A lone phenylalanine stands out in the site considered here, among strands and loops that mix hydrophobic, polar and charged side chains. It belongs to the target, a cupin domain-containing protein from Chryseobacterium.

Target sequence: MSTSINNYIVKTEQKEWQPLIEKGIHYEGIFVKSLKFDPEQNRSTTILLKFEPGASYPYHNHPAGEELFILEGDAVIAGGNLKKGDYLYTPPSFKHSVTSENGCIILFIVPEEVEIL

Starting sequence of the 67-residue minibinder: QKKLSDKELLELARKFAKDDPLQFRSIMSQYVANNGLEAAVEEADKNPENKEIYYQFFYYYLKKQQQ

Backbone model:
């Protein structure tokens, strides 16, 4: 079986933003592009999220931690201000929410399913 | 945030079958959690143009039920 790098490249500008829906809950004002899918967990472990101005994601935990990088705009996470070019690692059990007054696009790597609190 | 009705879940499933197969699996998993597997089989029968993605979902679902 031939393996090509093209099987792994994701051209994000060619994907459409989709509404963020998790377990039947629609998170209004937040959109997603899936970059890396984990078939074992039946979820994408690497995604882009777009927050429209004023959107928020509720208080939650990442059992295996979370990595993120701000691609555009700004966000407030656990009282910390992040802007384009900033990186954050939240360790397991570090609970937080995400808000964006002006809107943002964030790369997320979430190894295990989020726990909404 | 807003909890989606079963009707809204099915509308999104049809959209995702064309636009985002990964989200299709997530939506249909929730639909099955709400209504049982047989309800999803009935939906597959109503949507023959999406038969392949439904079969992929059923394979995933049944495999996950094994330990």

All structures and binding outcomes here are computed predictions, not measurements. Each variant mutates the working design, the best binder so far, and is compared with it. At the outset, the model cannot place the binder on the target with confidence.

## Variant 1: position 64

Lys64→Glu, in the binder's helix 4, leaves the ranking about the same. The charge is reversed, but neither version has a reliable pose, so there are no contacts to interpret. The starting sequence remains the working design.

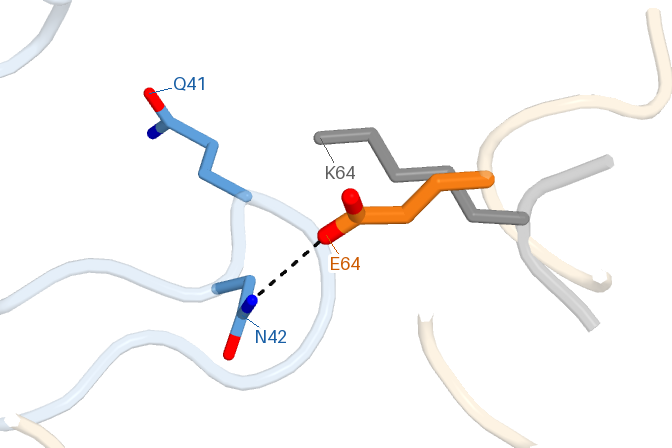
Binder Lys64→Glu with target Gln41 and Asn42, showing the old side chain in gray, the new one in orange and target residues in blue. Only one of the repeated predictions is pictured each time, with dashes for its possible hydrogen bonds; the text goes by what most predictions agree on, which may be fewer bonds.

## Variant 2: positions 4, 16 and 25

Leu4→Gln in a loop, Phe16→Asp in helix 1 and Arg25→Gln in helix 2 together rank worse and are dropped. Hydrophobic side chains give way to polar ones at 4 and 16, but with the pose still uncertain, no contact explains the result.

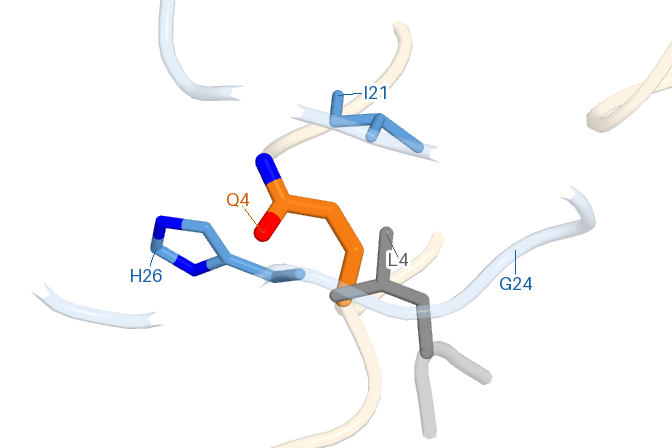
Binder Leu4→Gln with target Ile21, Gly24 and His26.

## Variant 3: positions 3, 12 and 22

Lys3→Arg in strand 1, Leu12→Tyr in helix 1 and Leu22→Trp in helix 2 are favored by the calculation. A confident pose now emerges. Binder Arg3 lies against target Ile25, binder Tyr12 against target Pro19 and Ile21, and binder Trp22 against target Ser34 and Phe37.

Broad aromatic rings plausibly cover these largely nonpolar surfaces better than leucine can, though no single mutation can take the credit. All three are carried forward.

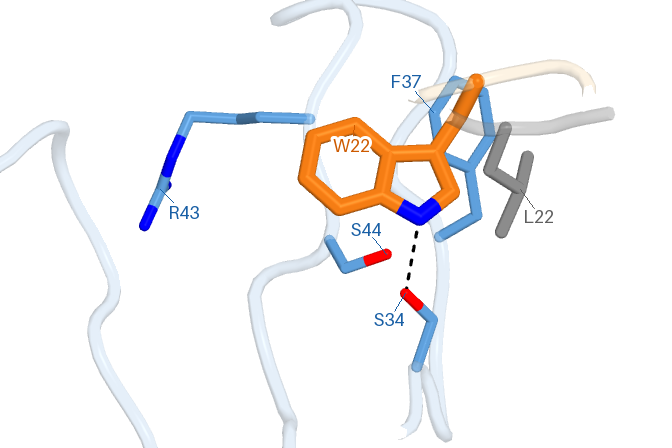
Binder Leu22→Trp with target Ser34, Phe37, Arg43 and Ser44.

## Variant 4: positions 20, 25 and 30

Asp20→Glu in a loop, with Arg25→Tyr and Gln30→Thr in helix 2, comes out ahead in the prediction. Binder Asp20 only grazed target Gln18 and Ser34. The longer glutamate rests on Gln18, hydrogen-bonds to Ser34 and forms a salt bridge with target Lys15.

Binder position 25 trades contact with target Asn42 for packing on Phe37 and Pro39, natural partners for a ring. Thr30 keeps the glutamine's contact with target Lys23 and adds packing and a hydrogen bond to the backbone at Gly24. Binder Trp22 also shifts from target Ser34 toward Leu20 and Thr45. Any of these changes may contribute, and all three mutations stay.

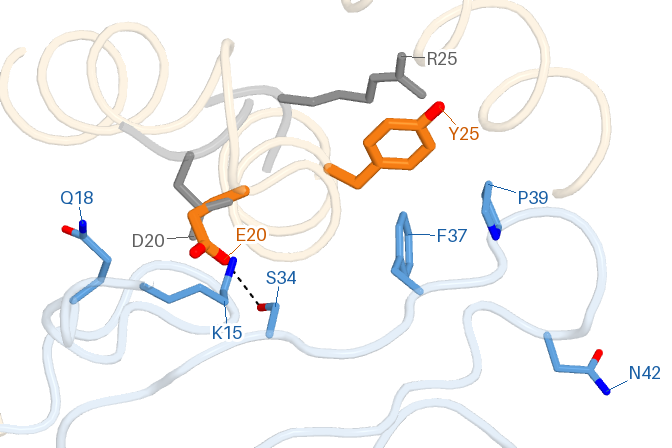
Binder Arg25→Tyr and Asp20→Glu with target Lys15, Gln18, Ser34, Phe37, Pro39 and Asn42.

## Variant 5: positions 4, 15 and 63

The calculation strongly disfavors the combination of Leu4→Arg in the loop, Lys15→Met in helix 1 and Lys63→Asn in helix 4. Arg4 keeps the backbone hydrogen bond to target Gly24 and gains a hydrogen bond to His26, but loses leucine's packing on Ile21. Met15 exchanges a hydrogen bond to target Gln18 for contact with Pro19.

The short, neutral Asn63 gives up a salt bridge with target Glu40, and binder Tyr60 stops packing on that residue too. The losses probably outweigh the gains, and the variant is discarded.

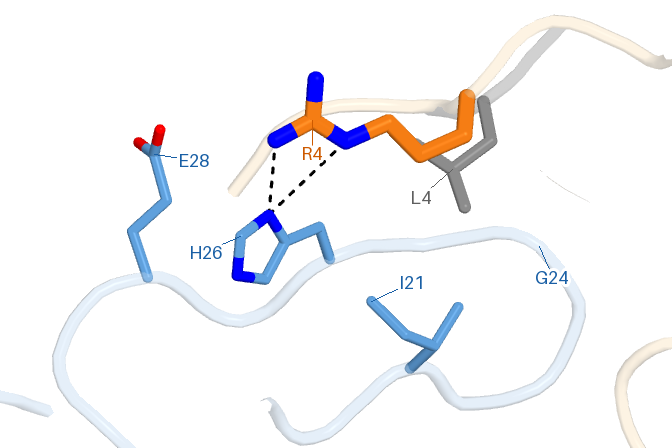
Binder Leu4→Arg with target Ile21, Gly24, His26 and Glu28.

## Variant 6: position 64

Lys64→Glu, tried on the present working design, ranks better. The helix 4 lysine made only glancing contact with target Arg43 and Glu113, whereas the glutamate forms a salt bridge with Arg43. Elsewhere, binder Trp22 gains a hydrogen bond to target Ser34, while binder Gln23 loses one to the backbone of target Pro19.

This mutation made no difference in variant 1, which suggests that a complementary charge helps only once the rest of the interface holds it near its partner. Glu64 is retained.

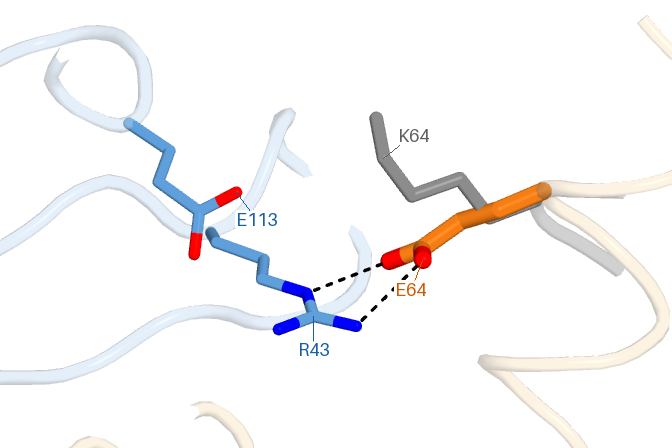
Binder Lys64→Glu with target Arg43 and Glu113.

## Variant 7: position 1

With Gln1→His in strand 1, the ranking is essentially unchanged. Histidine keeps the contact with target Tyr27, loses that with Ile25 and hydrogen-bonds to the backbone of Ser56. The trade appears even, and the working design keeps its glutamine.

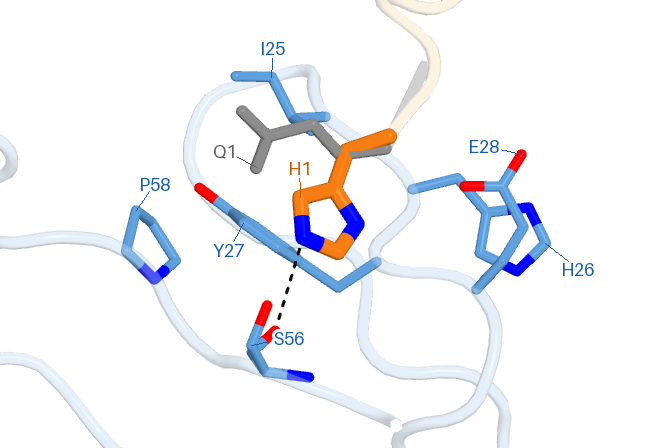
Binder Gln1→His with target Ile25, His26, Tyr27, Glu28, Ser56 and Pro58.

## Variant 8: position 29

Ser29→Thr in helix 2 comes out level with the working design. Both side chains carry a hydroxyl, and both hydrogen-bond to target Arg43, so the extra methyl group seems to add little. New contacts elsewhere, including binder Trp22 on target Val32, bring no evident benefit. Serine stays.

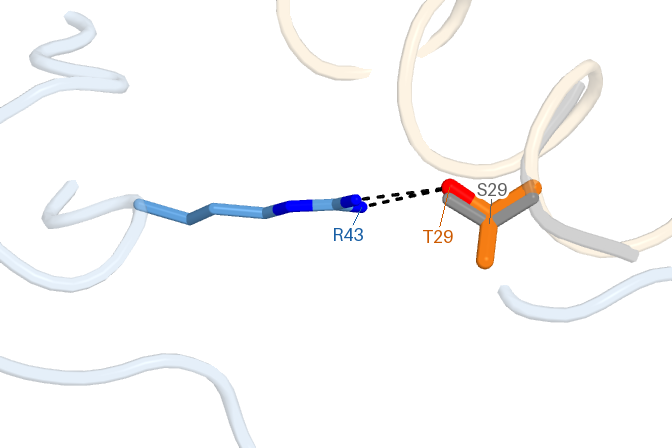
Binder Ser29→Thr with target Arg43.

## Variant 9: positions 3, 23 and 57

Arg3→Asp in strand 1, Gln23→Met in helix 2 and Phe57→Asn in helix 4 come out behind in the prediction. The short aspartate largely loses arginine's packing on target Ile25. Met23 nestles against target Leu20, Ile21 and Val32, but cannot keep glutamine's hydrogen bond to the Ile21 backbone. Position 57 only brushes target Arg43 either way.

Binder Thr30 also loses its hold on target Gly24. Added hydrophobic contact apparently fails to repay these losses, and none of the mutations is kept.

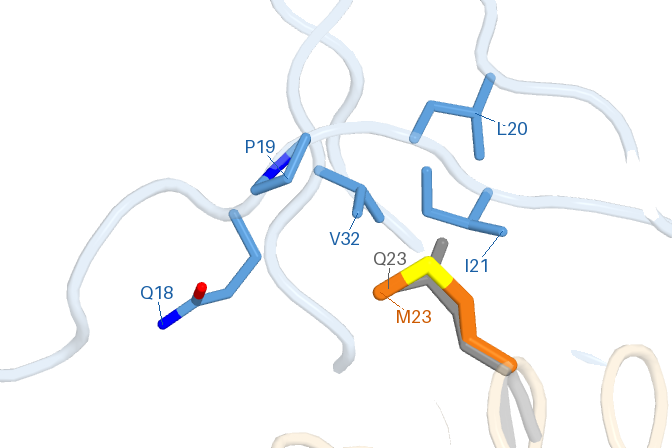
Binder Gln23→Met with target Gln18, Pro19, Leu20, Ile21 and Val32.

## Variant 10: positions 3, 4 and 23

Arg3→Asn, Leu4→Trp and Gln23→Asn together rank far worse, and the pose becomes unreliable. In the working design, these strand, loop and helix residues grip one stretch of the target: Arg3 at Ile25, Leu4 at Ile21, Gly24 and His26, and Gln23 at the Ile21 backbone. The asparagines may be too short and the tryptophan too bulky, but their effects cannot be separated. The variant is set aside.

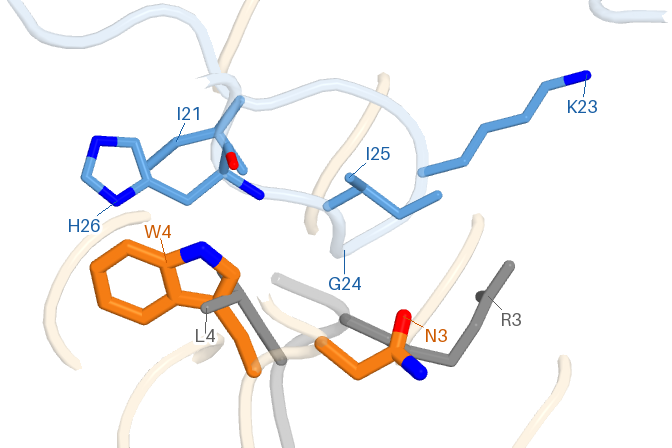
Binder Leu4→Trp and Arg3→Asn with target Ile21, Lys23, Gly24, Ile25 and His26.

## Variant 11: positions 16, 61 and 64

Phe16→Leu in helix 1, with Tyr61→Phe and Glu64→Lys in helix 4, is disfavored by the calculation. Leucine still packs on target Gln18 and Ile21, and either ring at 61 is only marginally in touch with target Arg43. The clearest change is at 64, where the salt bridge gives way to a positive charge beside Arg43. In light of variant 6, that probably accounts for at least part of the decline. The working design stands.

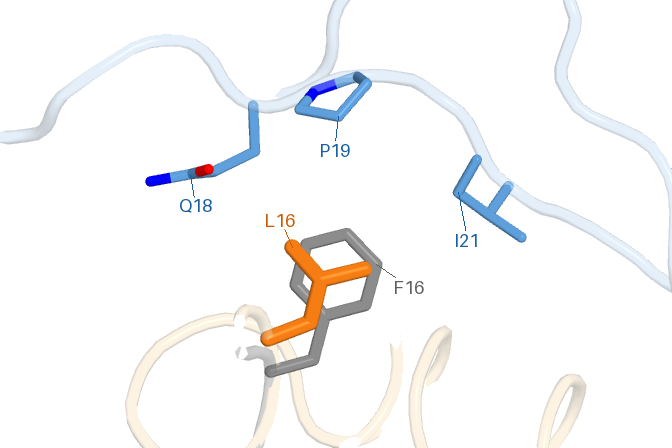
Binder Phe16→Leu with target Gln18, Pro19 and Ile21.

## Variant 12: positions 16, 30 and 64

The set Phe16→Tyr, Thr30→Gln and Glu64→Lys ranks worse. Tyr16 preserves the packing on target Gln18 and Ile21 and adds a hydrogen bond to the Pro19 backbone. Gln30 still lies on target Lys23 and Gly24, but without threonine's hydrogen bond.

Lys64 finds a salt bridge with target Glu113, yet again sits near the like-charged Arg43. Any benefit from the new bonds seems insufficient, and the set is dropped.

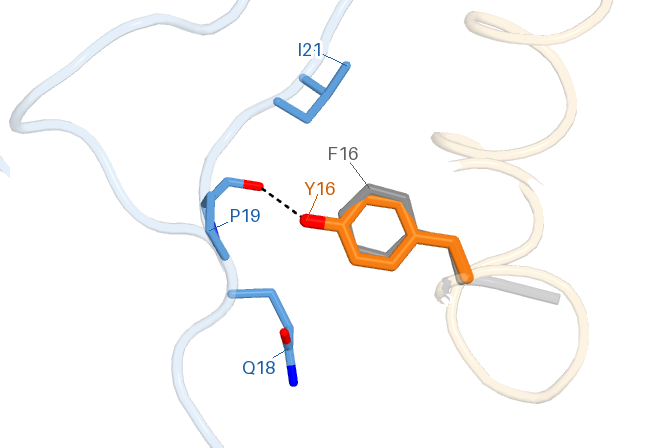
Binder Phe16→Tyr with target Gln18, Pro19 and Ile21.

## Variant 13: positions 16, 61 and 64

Phe16→Pro, Tyr61→Phe and Glu64→Asp fall far behind in the prediction. Proline loses the packing on target Ile21, scarcely reaches Gln18 and may distort helix 1, since it lacks a backbone NH. Neither Phe61 nor Asp64 keeps a steady contact with the target. Aspartate has the same charge as glutamate but may be too short to reach target Arg43.

Binder Pro21 also comes away from target Phe37. With losses in several places, no one mutation can be blamed, and none is carried forward.

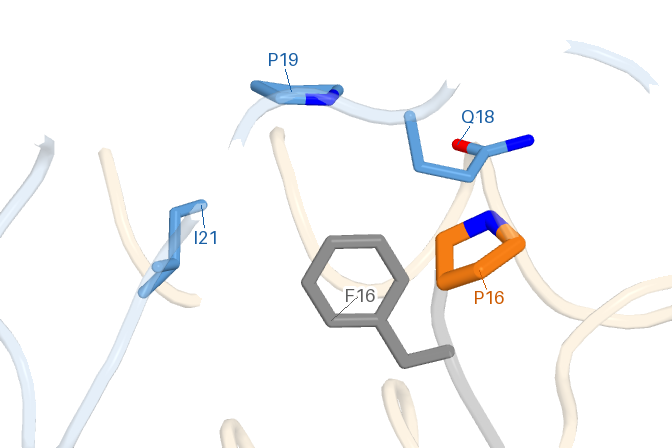
Binder Phe16→Pro with target Gln18, Pro19 and Ile21.

## Variant 14: position 25

Tyr25→Arg, which restores the original helix 2 residue, ranks worse. Tyrosine packed on target Phe37, Pro39 and Arg43. Arginine keeps only the packing on Phe37 and brings its positive charge close to Arg43. Binder Ser29 loses its hydrogen bond to that target arginine, as does binder Trp22 to target Ser34.

This single mutation isolates a preference for tyrosine over arginine, probably reflecting both broader packing and less repulsion. Tyr25 stays.

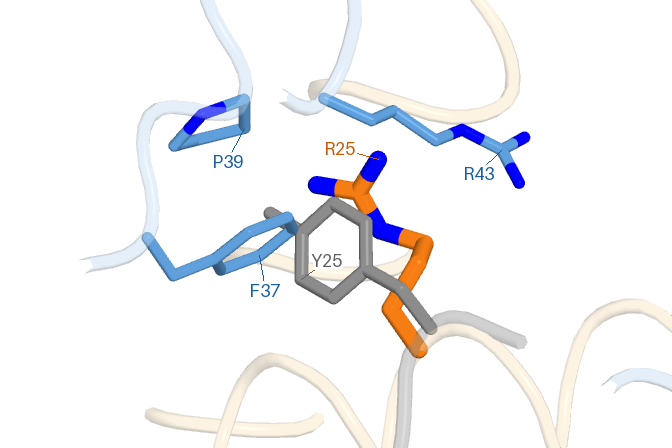
Binder Tyr25→Arg with target Phe37, Pro39 and Arg43.

## Variant 15: positions 1, 32 and 33

The calculation favors Gln1→His combined with Val32→Ile and Ala33→Lys in helix 2. His1 makes the same exchange as in variant 7, leaving target Ile25 for the Ser56 backbone while staying on Tyr27. Positions 32 and 33 have no lasting target contact before or after, though binder Phe16 gains packing on target Pro19.

Because histidine alone made no difference, the helix mutations probably contribute, perhaps through the binder's own fold. The contacts do not explain how. All three join the working design.

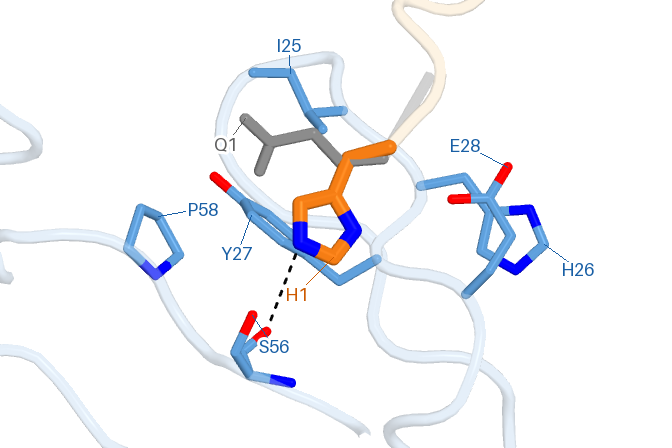
Binder Gln1→His with target Ile25, His26, Tyr27, Glu28, Ser56 and Pro58.

## Variant 16: position 19

Asp19→Asn, in the loop after helix 1, ranks neither better nor worse. Both residues merely skim target Lys15, so removing the negative charge apparently costs little. Aspartate is left in place.

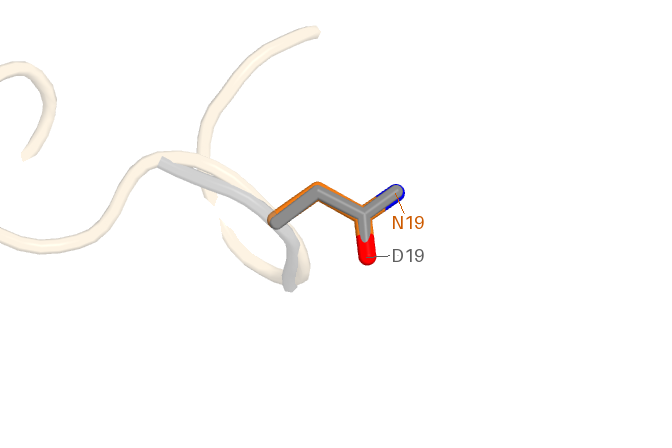
Binder Asp19→Asn, with no target residue near enough to be drawn.

## Variant 17: positions 2, 4 and 61

Lys2→Tyr in strand 1, Leu4→Asn in the loop and Tyr61→Asp in helix 4 are heavily disfavored, leaving no trustworthy pose. In the working design, the backbones of binder Lys2 and Leu4 pair with those of target His26 and Gly24, and the leucine packs on Ile21 and His26. Binder Tyr61 hardly meets target Arg43.

Losing leucine's nonpolar packing is a plausible cause, although the other mutations could disturb the strand pairing or the fold. The variant is discarded.

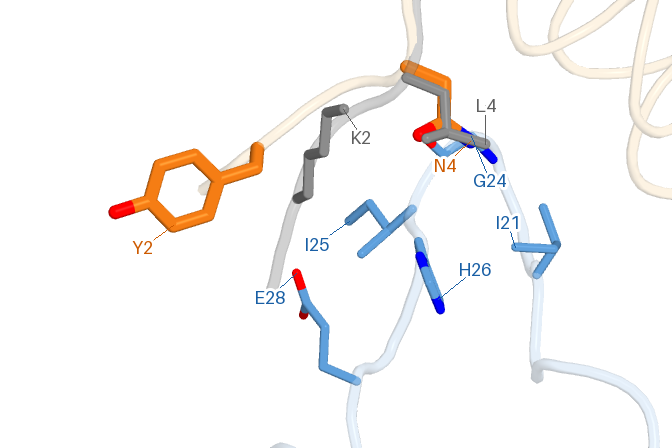
Binder Leu4→Asn and Lys2→Tyr, with the variant laid onto the earlier design's pose, beside target Ile21, Gly24, Ile25, His26 and Glu28.

## What the predictions favor

The best design overall is variant 15, which accumulates the mutations of variants 3, 4 and 6 along with its own. It ranks far better than the start and has a confidently predicted interface.

Final sequence: HKRLSDKELLEYARKFAKDEPWQFYSIMSTYIKNNGLEAAVEEADKNPENKEIYYQFFYYYLKEQQQ

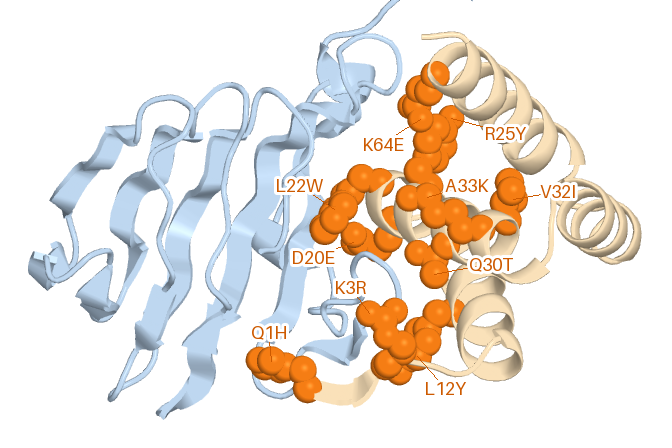
The final complex, with the target pale blue, the binder pale orange and side chains that differ from the start as orange spheres.

Around target Phe37, the predictions favor aromatic side chains. Binder Trp22 spans target Leu20, Glu22, Phe37, Thr45 and Ile47, while binder Tyr25 covers target Phe37, Pro39 and Arg43. Nearby charges should be complementary, with binder Glu64 facing target Arg43 and binder Lys63 facing target Glu40.

Along the target stretch from Gln18 to Tyr27, the modelled interface combines backbone pairing at binder positions 2 and 4 with packing from binder Arg3, Leu4, Tyr12 and Phe16. Polar side chains complete it: binder Glu20 bonds to target Ser34, binder Gln23 to the backbone of target Ile21, and the binder hydroxyl at 29 to target Arg43.

The clearest thing to avoid is a positive charge at binder position 25 or 64, beside target Arg43. The predictions also argue against replacing Leu4, shortening the side chains at 3 and 64, and putting proline at 16, although those changes were only tested alongside others.